Shaping a nanobody against an OriC-binding nucleoid-associated protein

The nanobody covers a mostly helical surface of the OriC-binding nucleoid-associated protein of Enterobacteriaceae, where isoleucines and tyrosines lie among charged and polar side chains. Every structure here, and the direction of every change in binding, is computed, with no measurement to confirm it.

Target: MTAQEYLLKFRKINSLESLEKLYDHLNYTLTDDQDIINMYRAADHRRAELVSGGRLFDLGQVPKSVWHYVQ

Starting nanobody: QVQLQESGGGLVQAGGSLRLSCKASGISLSISNTTWYRQAPGKERELVALIASSGSTYTVDSVKGRFTISRDNVQNTVYLEMNNLKPEDTAVYYCNAYDRANGRSYWGQGTQVTVSS

Modelled complex:
């Protein structure tokens, strides 16, 4: 599963608490290195979106202005 | 009791190098997915590098070619070798390990890296 496909899974979630639960579940179940890497990339991206007030960004395109939304 | 202890941070001039260490006790990093994150003042925590339990590695584009993650299973330690450091690398660096044996994630206390120009 690609990082974009994992990001779509994480985008069904709108709280940091729920994100960490899905992340923990995927960490428990995934065994393929590429899936693990792609999942970690997507989780980190979604965390950045959620702390930025829920604003959506393209994968790998987190704007520098995100640091102005410190929560 | 599980502990992750980061070390190796400090003040370094731009272009310099540091090696961070994340030493674990109470879990085995050889069966963990281990990550380095960093957090600069006023910014959210961001992924820097990952080493999966099987040894595959990933580094984010902003540090690719400059930072290398590695693991020493004998010392139960994960390293982040940081070369050609830039002021924008200034942050607190955190180690995280997801332990596949007990299904839990653990964090270190963080180590400060400050890069002066």
């Amino acid at each position: 599963m690609t990082a974009q496909e994992y990001l779509l899974k994480f985008r069904k979630i709108n709280s940091l608490e729920s994100l960490e639960k899905l992340y923990d579940h995927l960490n428990y179940t995934l065994t393929d290195d590429q899936d693990i890497i792609n999942m970690y990339r997507a989780a980190d991206h979604r965390r950045a979106e959620l702390v930025s007030g829920g604003r959506l960004f393209d994968l790998g395109q987190v704007p520098k202005s995100v640091w102005h939304y410190v929560q | 009791q599980v502990q992750l202890q980061e070390s190796g941070g400090g003040l370094v001039q731009a272009g310099g190098s540091l090696r961070l260490s994340c030493k674990a006790s109470g879990i085995s990093l050889s069966i963990s997915n281990t990550t380095w994150y960093r957090q600069a003042p006023g910014k959210e925590r961001e992924l820097v590098a990952l080493i999966a339990s099987s040894g595959s590695t990933y580094t984010v584009d902003s540090v690719k070619g400059r930072f290398t993650i590695s693991r020493d299973n004998v010392q139960n330690t994960v390293y982040l070798e940081m070369n050609n450091l830039k002021p924008e690398d200034t942050a607190v660096y955190y180690c995280n390990a997801y332990d596949r044996a007990n299904g839990r994630s653990y964090w270190g206390q963080g180590t400060q890296v400050t890069v002066s120009s």

Residues are numbered sequentially along each chain, not by an antibody scheme. At the start, CDR1 meets target Asn27, Ile36 and Tyr40, CDR2 spans target Asp33 to Arg41, and CDR3 reaches target Asn27, Tyr28 and Leu30. The framework extends to target Asp44, Val51 and Trp67. Each round makes swaps in the best design so far and is judged against it.

1. What do Tyr58Ile in CDR2 and Tyr98Gly in CDR3 do? Prediction: they greatly impair binding. Binder Tyr58 rests against target Ile37 and hydrogen-bonds to target Arg41, while binder Tyr98 covers target Asn27 and Tyr28, bonding to the latter's backbone. With both rings and their hydroxyls gone, the variant has no reliable pose.

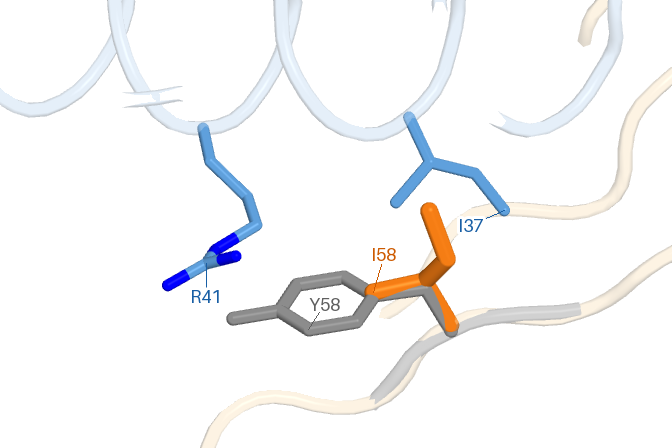
Tyr58Ile overlaid by target Ile37 and Arg41, with the old side chain gray, the new one orange and target residues blue. Each close-up shows one of several predicted models, with close polar atoms joined by dashes; the text follows the consensus of the predictions, so the two can differ.

2. What about Asn33Leu in CDR1 with Tyr98Ser? Prediction: binding is severely impaired, and the placement is uncertain. Leucine cannot keep binder Asn33's hydrogen bond to target Asn27, and serine is probably too short to replace the tyrosine ring. Either loss could matter.

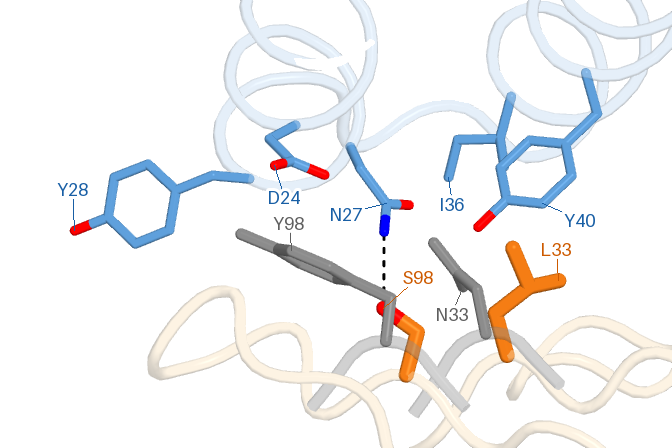
Asn33Leu and Tyr98Ser among target Asp24, Asn27, Tyr28, Ile36 and Tyr40.

3. How does CDR2 take Leu50Met and Tyr58Trp? Prediction: binding is about unchanged, so the starting design stays. Methionine keeps leucine's contacts with target Ile37 and Tyr40 and adds Ile36. Tryptophan still lies against target Ile37 and Arg41 but loses the hydrogen bond, a loss that extra packing may offset.

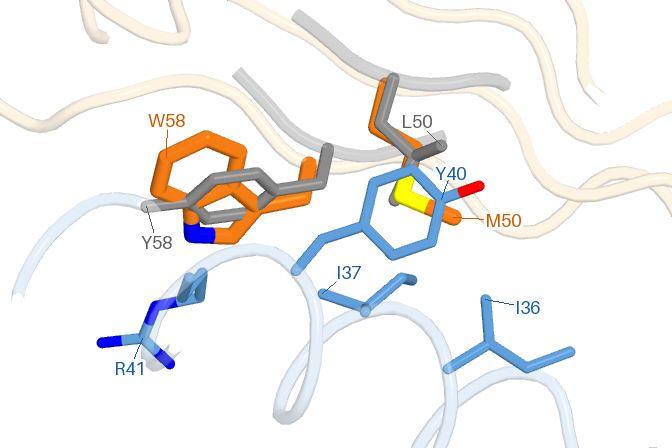
Leu50Met and Tyr58Trp with target Ile36, Ile37, Tyr40 and Arg41.

4. What if Ser56Thr in CDR2 accompanies Tyr98Gly? Prediction: the pair sharply impairs binding. No dependable pose emerges. Threonine retains the hydroxyl that serine offers target Asp33, whereas glycine has no side chain to cover target Asn27 and Tyr28, making it the likelier cause.

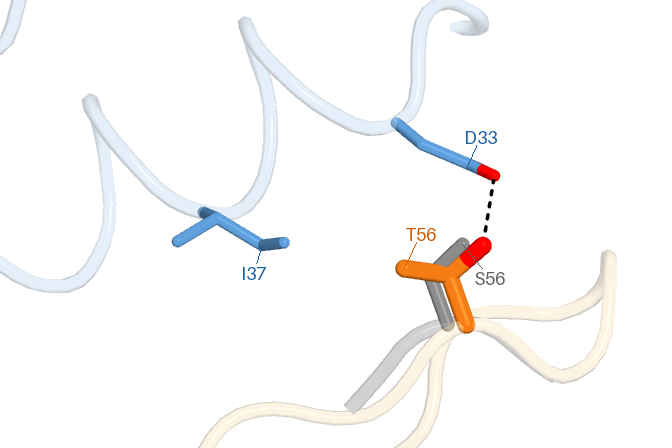
Ser56Thr beside target Asp33 and Ile37.

5. What follows from Asn33Val and Leu50Tyr? Prediction: a large loss of binding, with no clear placement. Valine gives up the hydrogen bond to target Asn27, and tyrosine may be too bulky for leucine's place against target Ile37 and Tyr40.

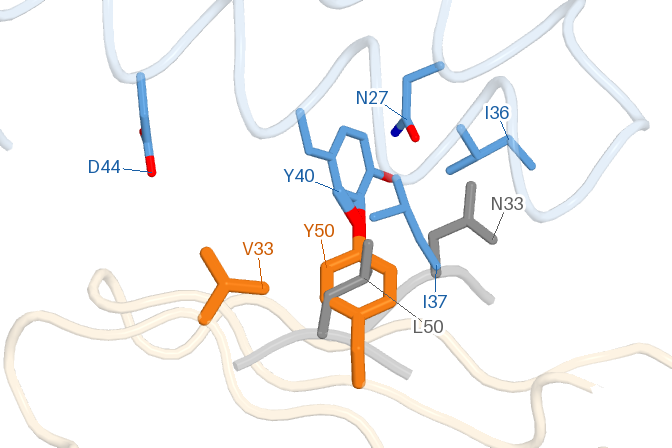
Asn33Val and Leu50Tyr near target Asn27, Ile36, Ile37 and Tyr40.

6. How do Ser54Asn in CDR2 and Tyr98Ser fare? Prediction: they impair binding. The nanobody docks differently, and its residue 54, previously hydrogen-bonded to target Asp33, only grazes target Glu20, Tyr23, Arg47 and Gln71. Binder Ser98 makes no lasting contact, so two former footholds are gone.

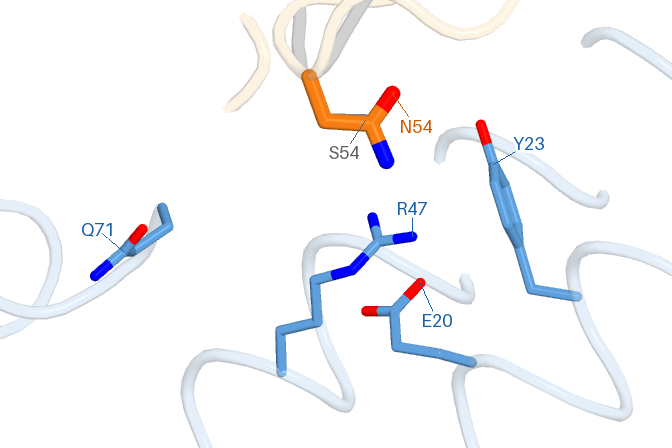
Ser54Asn overlaid near target Glu20, Tyr23, Arg47 and Gln71.

7. What happens with Thr35Trp in CDR1 and Arg100Trp in CDR3? Prediction: binding is greatly impaired, and the pose is unresolved. A large ring may crowd target Tyr40 where threonine fits, and tryptophan may not reproduce arginine's hydrogen bond to the backbone of target Leu30.

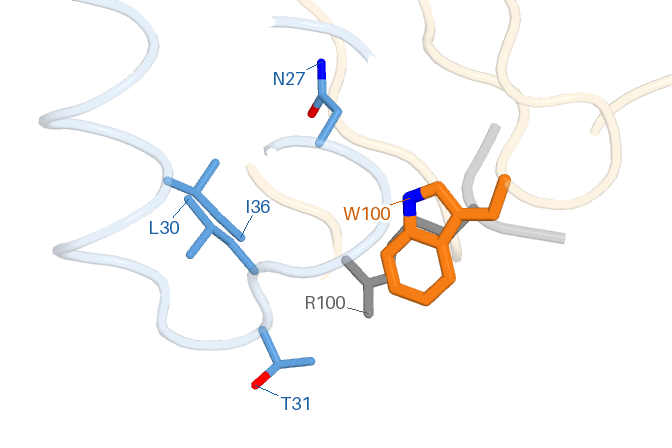
Arg100Trp overlaid by target Asn27, Leu30, Thr31 and Ile36.

8. And Leu50Trp with Ser54His? Prediction: these swaps strongly impair binding. Both put rings where smaller side chains fit, leucine against target Ile37 and Tyr40, serine against target Asp33. Crowding is plausible, though there is no trustworthy pose to show it.

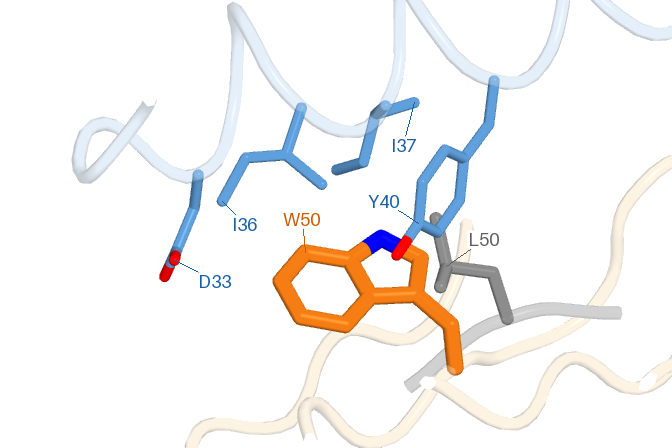
Leu50Trp with target Asp33, Ile36, Ile37 and Tyr40.

9. What comes of Leu29Phe in CDR1 and Ser56Arg? Prediction: much weaker binding, without a settled pose. Binder Leu29 has no regular target contact, while Ser56 hydrogen-bonds to target Asp33. Arginine's charge suits aspartate, but its length may not; alternatively, phenylalanine could disturb CDR1.

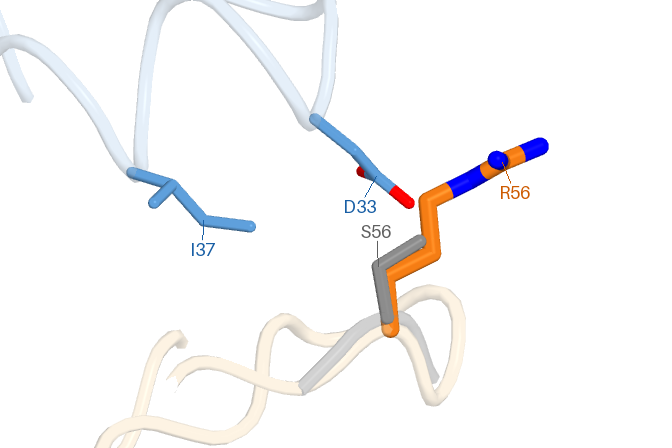
Ser56Arg overlaid beside target Asp33 and Ile37.

10. Where do Leu50Phe and Arg100Ser lead? Prediction: they heavily impair binding. Phenylalanine still meets target Ile37 and Tyr40, but the nanobody sits differently, its residue 100 leaving target Leu30 for target Trp67. Keeping one local contact does not ensure that the wider interface survives.

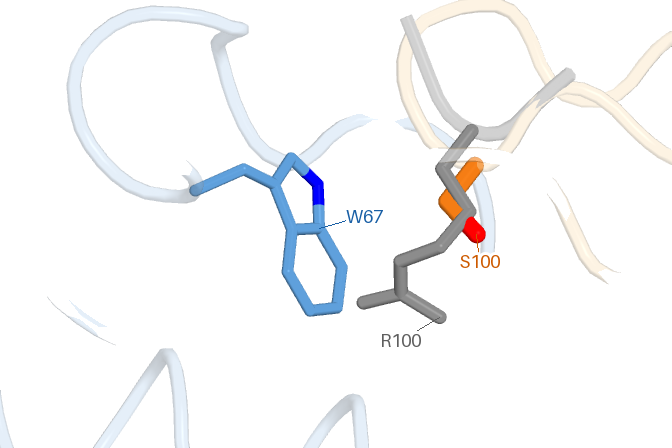
Arg100Ser overlaid next to target Trp67.

11. What should we expect from Thr35Ile and Ser56Pro? Prediction: binding drops steeply, and no convincing complex forms. Proline lacks serine's hydroxyl for target Asp33 and constrains the loop backbone. Isoleucine adds bulk where threonine meets target Tyr40, which may also contribute.

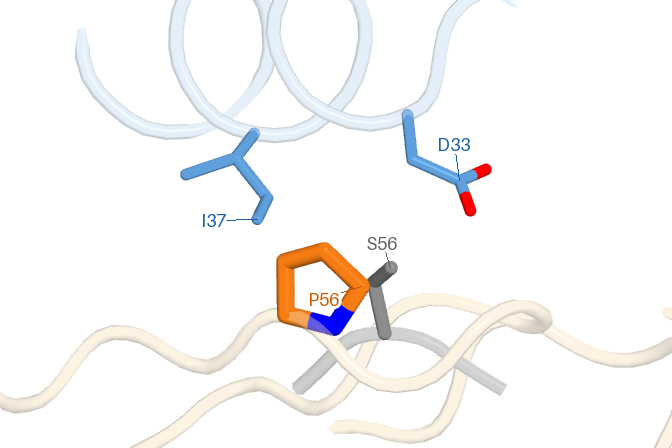
Ser56Pro with target Asp33 and Ile37.

12. What about Ala52Leu with Ser56Thr, both in CDR2? Prediction: they improve binding, giving a new best design so far. Alanine touches only target Asp33; leucine also reaches target Ile36 and Ile37, while threonine preserves the hydrogen bond to Asp33. Binder Leu47 gains contact with target Arg41, and binder Leu50 loses target Ile37. Covering the oily isoleucines plausibly helps, though neither swap is tested alone. Both carry forward.

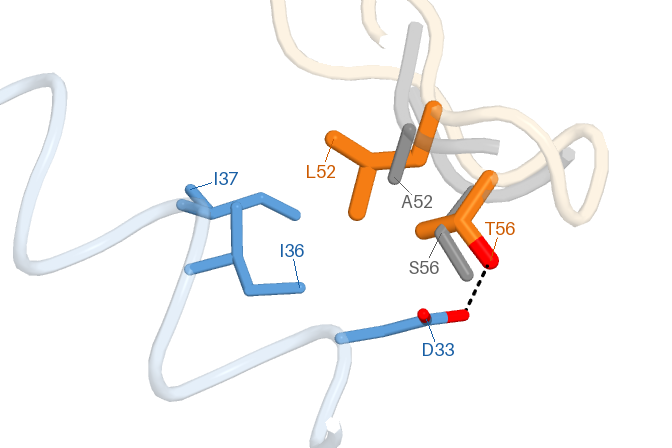
Ala52Leu and Ser56Thr beside target Asp33, Ile36 and Ile37.

13. How does CDR3 respond to Arg100Lys and Ser105Glu? Prediction: binding is greatly impaired. Binder Arg100 by now only brushes target Asn27, Leu30 and Thr31, and binder Ser105 has no stable contact. In an altered pose, the lysine forms a salt bridge with target Asp44 and the glutamate with target Arg41. These attractive pairings do not explain the loss; leaving the earlier fit might.

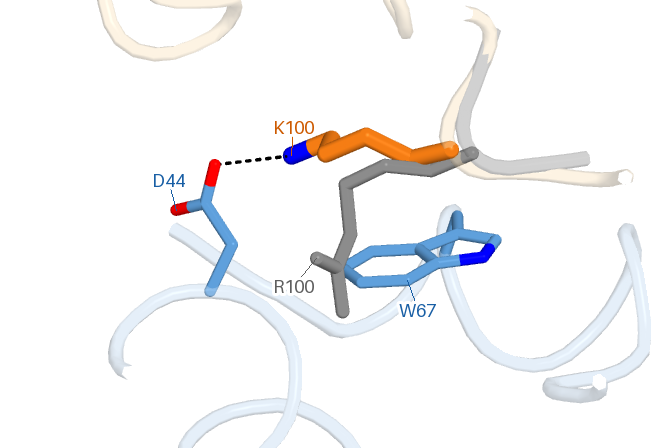
Arg100Lys overlaid near target Asp44 and Trp67.

14. What do Leu52Asn and Tyr98Glu bring? Prediction: they severely impair binding, leaving the placement in doubt. Polar asparagine seems a poor substitute for leucine against target Ile36 and Ile37, and glutamate puts a charge where a ring meets target Asn27.

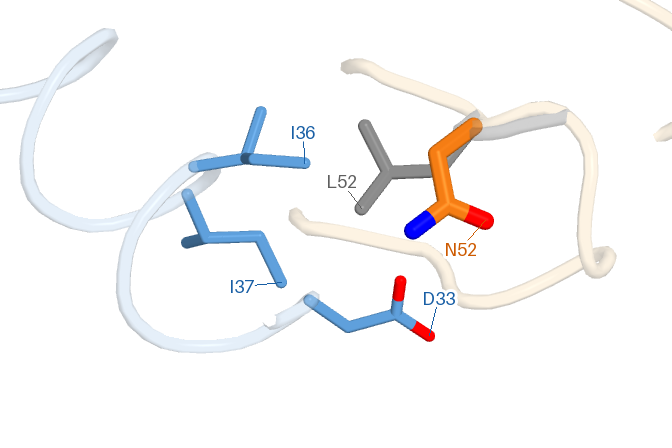
Leu52Asn overlaid by target Asp33, Ile36 and Ile37.

15. What if Leu50Val is paired with Ser54Trp? Prediction: binding is far weaker, with no reliable docking. Valine may fall short of target Tyr40, which leucine reaches, and tryptophan replaces the small hydroxyl bonded to target Asp33 with a bulky ring.

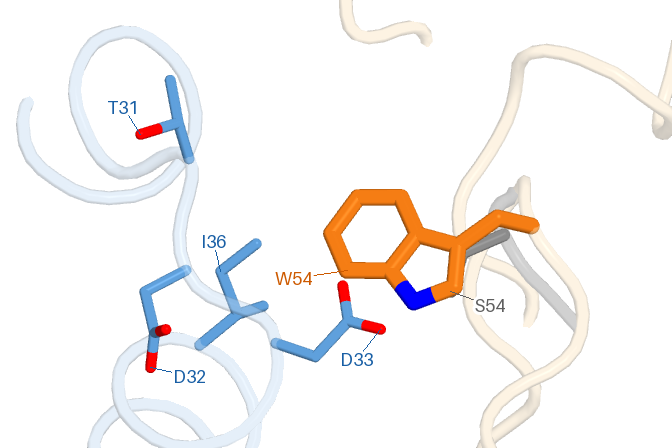
Ser54Trp overlaid among target Thr31, Asp32, Asp33 and Ile36.

16. How do Asn33His and Arg100Lys fare? Prediction: binding improves, and both swaps join the best design so far. Binder Asn33 at this stage only skims target Asn27, Ile36 and Tyr40, whereas histidine settles against Ile36. Lysine holds no steady contact in place of arginine's faint ones, and binder Leu50 regains target Ile37. Fuller coverage of the isoleucines may explain the gain, but the swaps' shares cannot be separated.

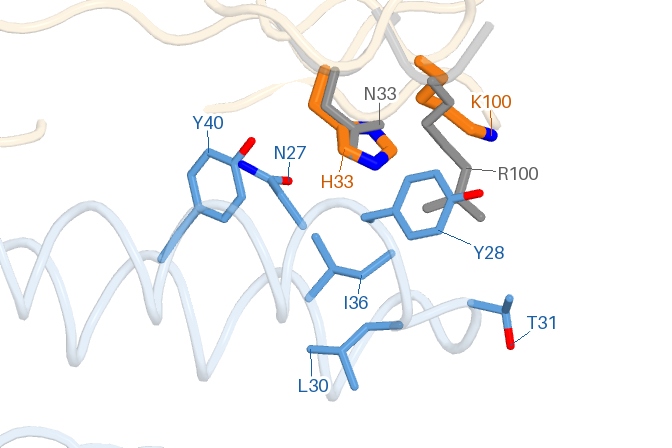
Asn33His and Arg100Lys with target Asn27, Leu30, Thr31, Ile36 and Tyr40.

17. What happens with Leu52Arg and Thr56Tyr? Prediction: they greatly impair binding, and the pose becomes uncertain. Arginine brings charge to leucine's place on target Ile36 and Ile37, while tyrosine's hydroxyl probably extends too far to mimic threonine's bond to target Asp33.

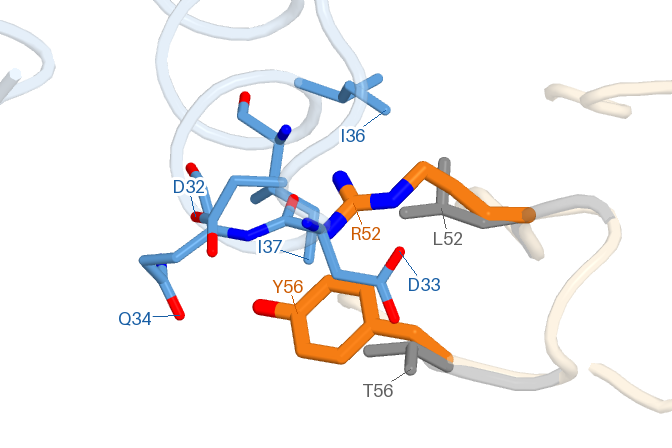
Leu52Arg and Thr56Tyr overlaid near target Asp33, Ile36 and Ile37.

The best design overall comes from round 16 and carries Asn33His, Ala52Leu, Ser56Thr and Arg100Lys. It is predicted to bind far better than the start, with a confidently modelled interface.

Final nanobody: QVQLQESGGGLVQAGGSLRLSCKASGISLSISHTTWYRQAPGKERELVALILSSGTTYTVDSVKGRFTISRDNVQNTVYLEMNNLKPEDTAVYYCNAYDKANGRSYWGQGTQVTVSS

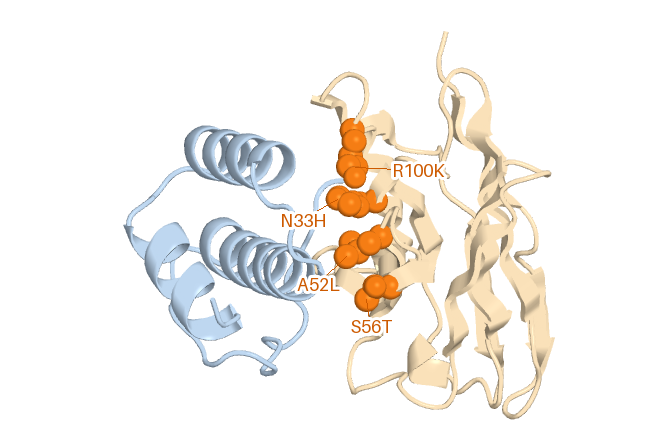
The whole final complex, with the target pale blue, the binder pale orange and changed side chains as orange spheres.

What, then, does this target want? The predictions favor covering target Ile36, Ile37 and Tyr40 with binder His33, Leu50 and Leu52, and offering target Asp33 small hydroxyl side chains at binder 54 and 56. They favor an aromatic ring at binder 58 against target Ile37 and Arg41, and tyrosine at binder 98 against target Asn27. Framework Glu44 and Leu47, never varied, complete the interface at target Val51, Arg41 and Asp44.

In the binder, Met50 with Trp58 is tolerated. The predictions disfavor designs that replace Tyr98, put rings or valine at 50, make 52 polar or charged, or give up the small hydroxyls at 54 and 56. Because the swaps come in pairs, each of these preferences remains an inference.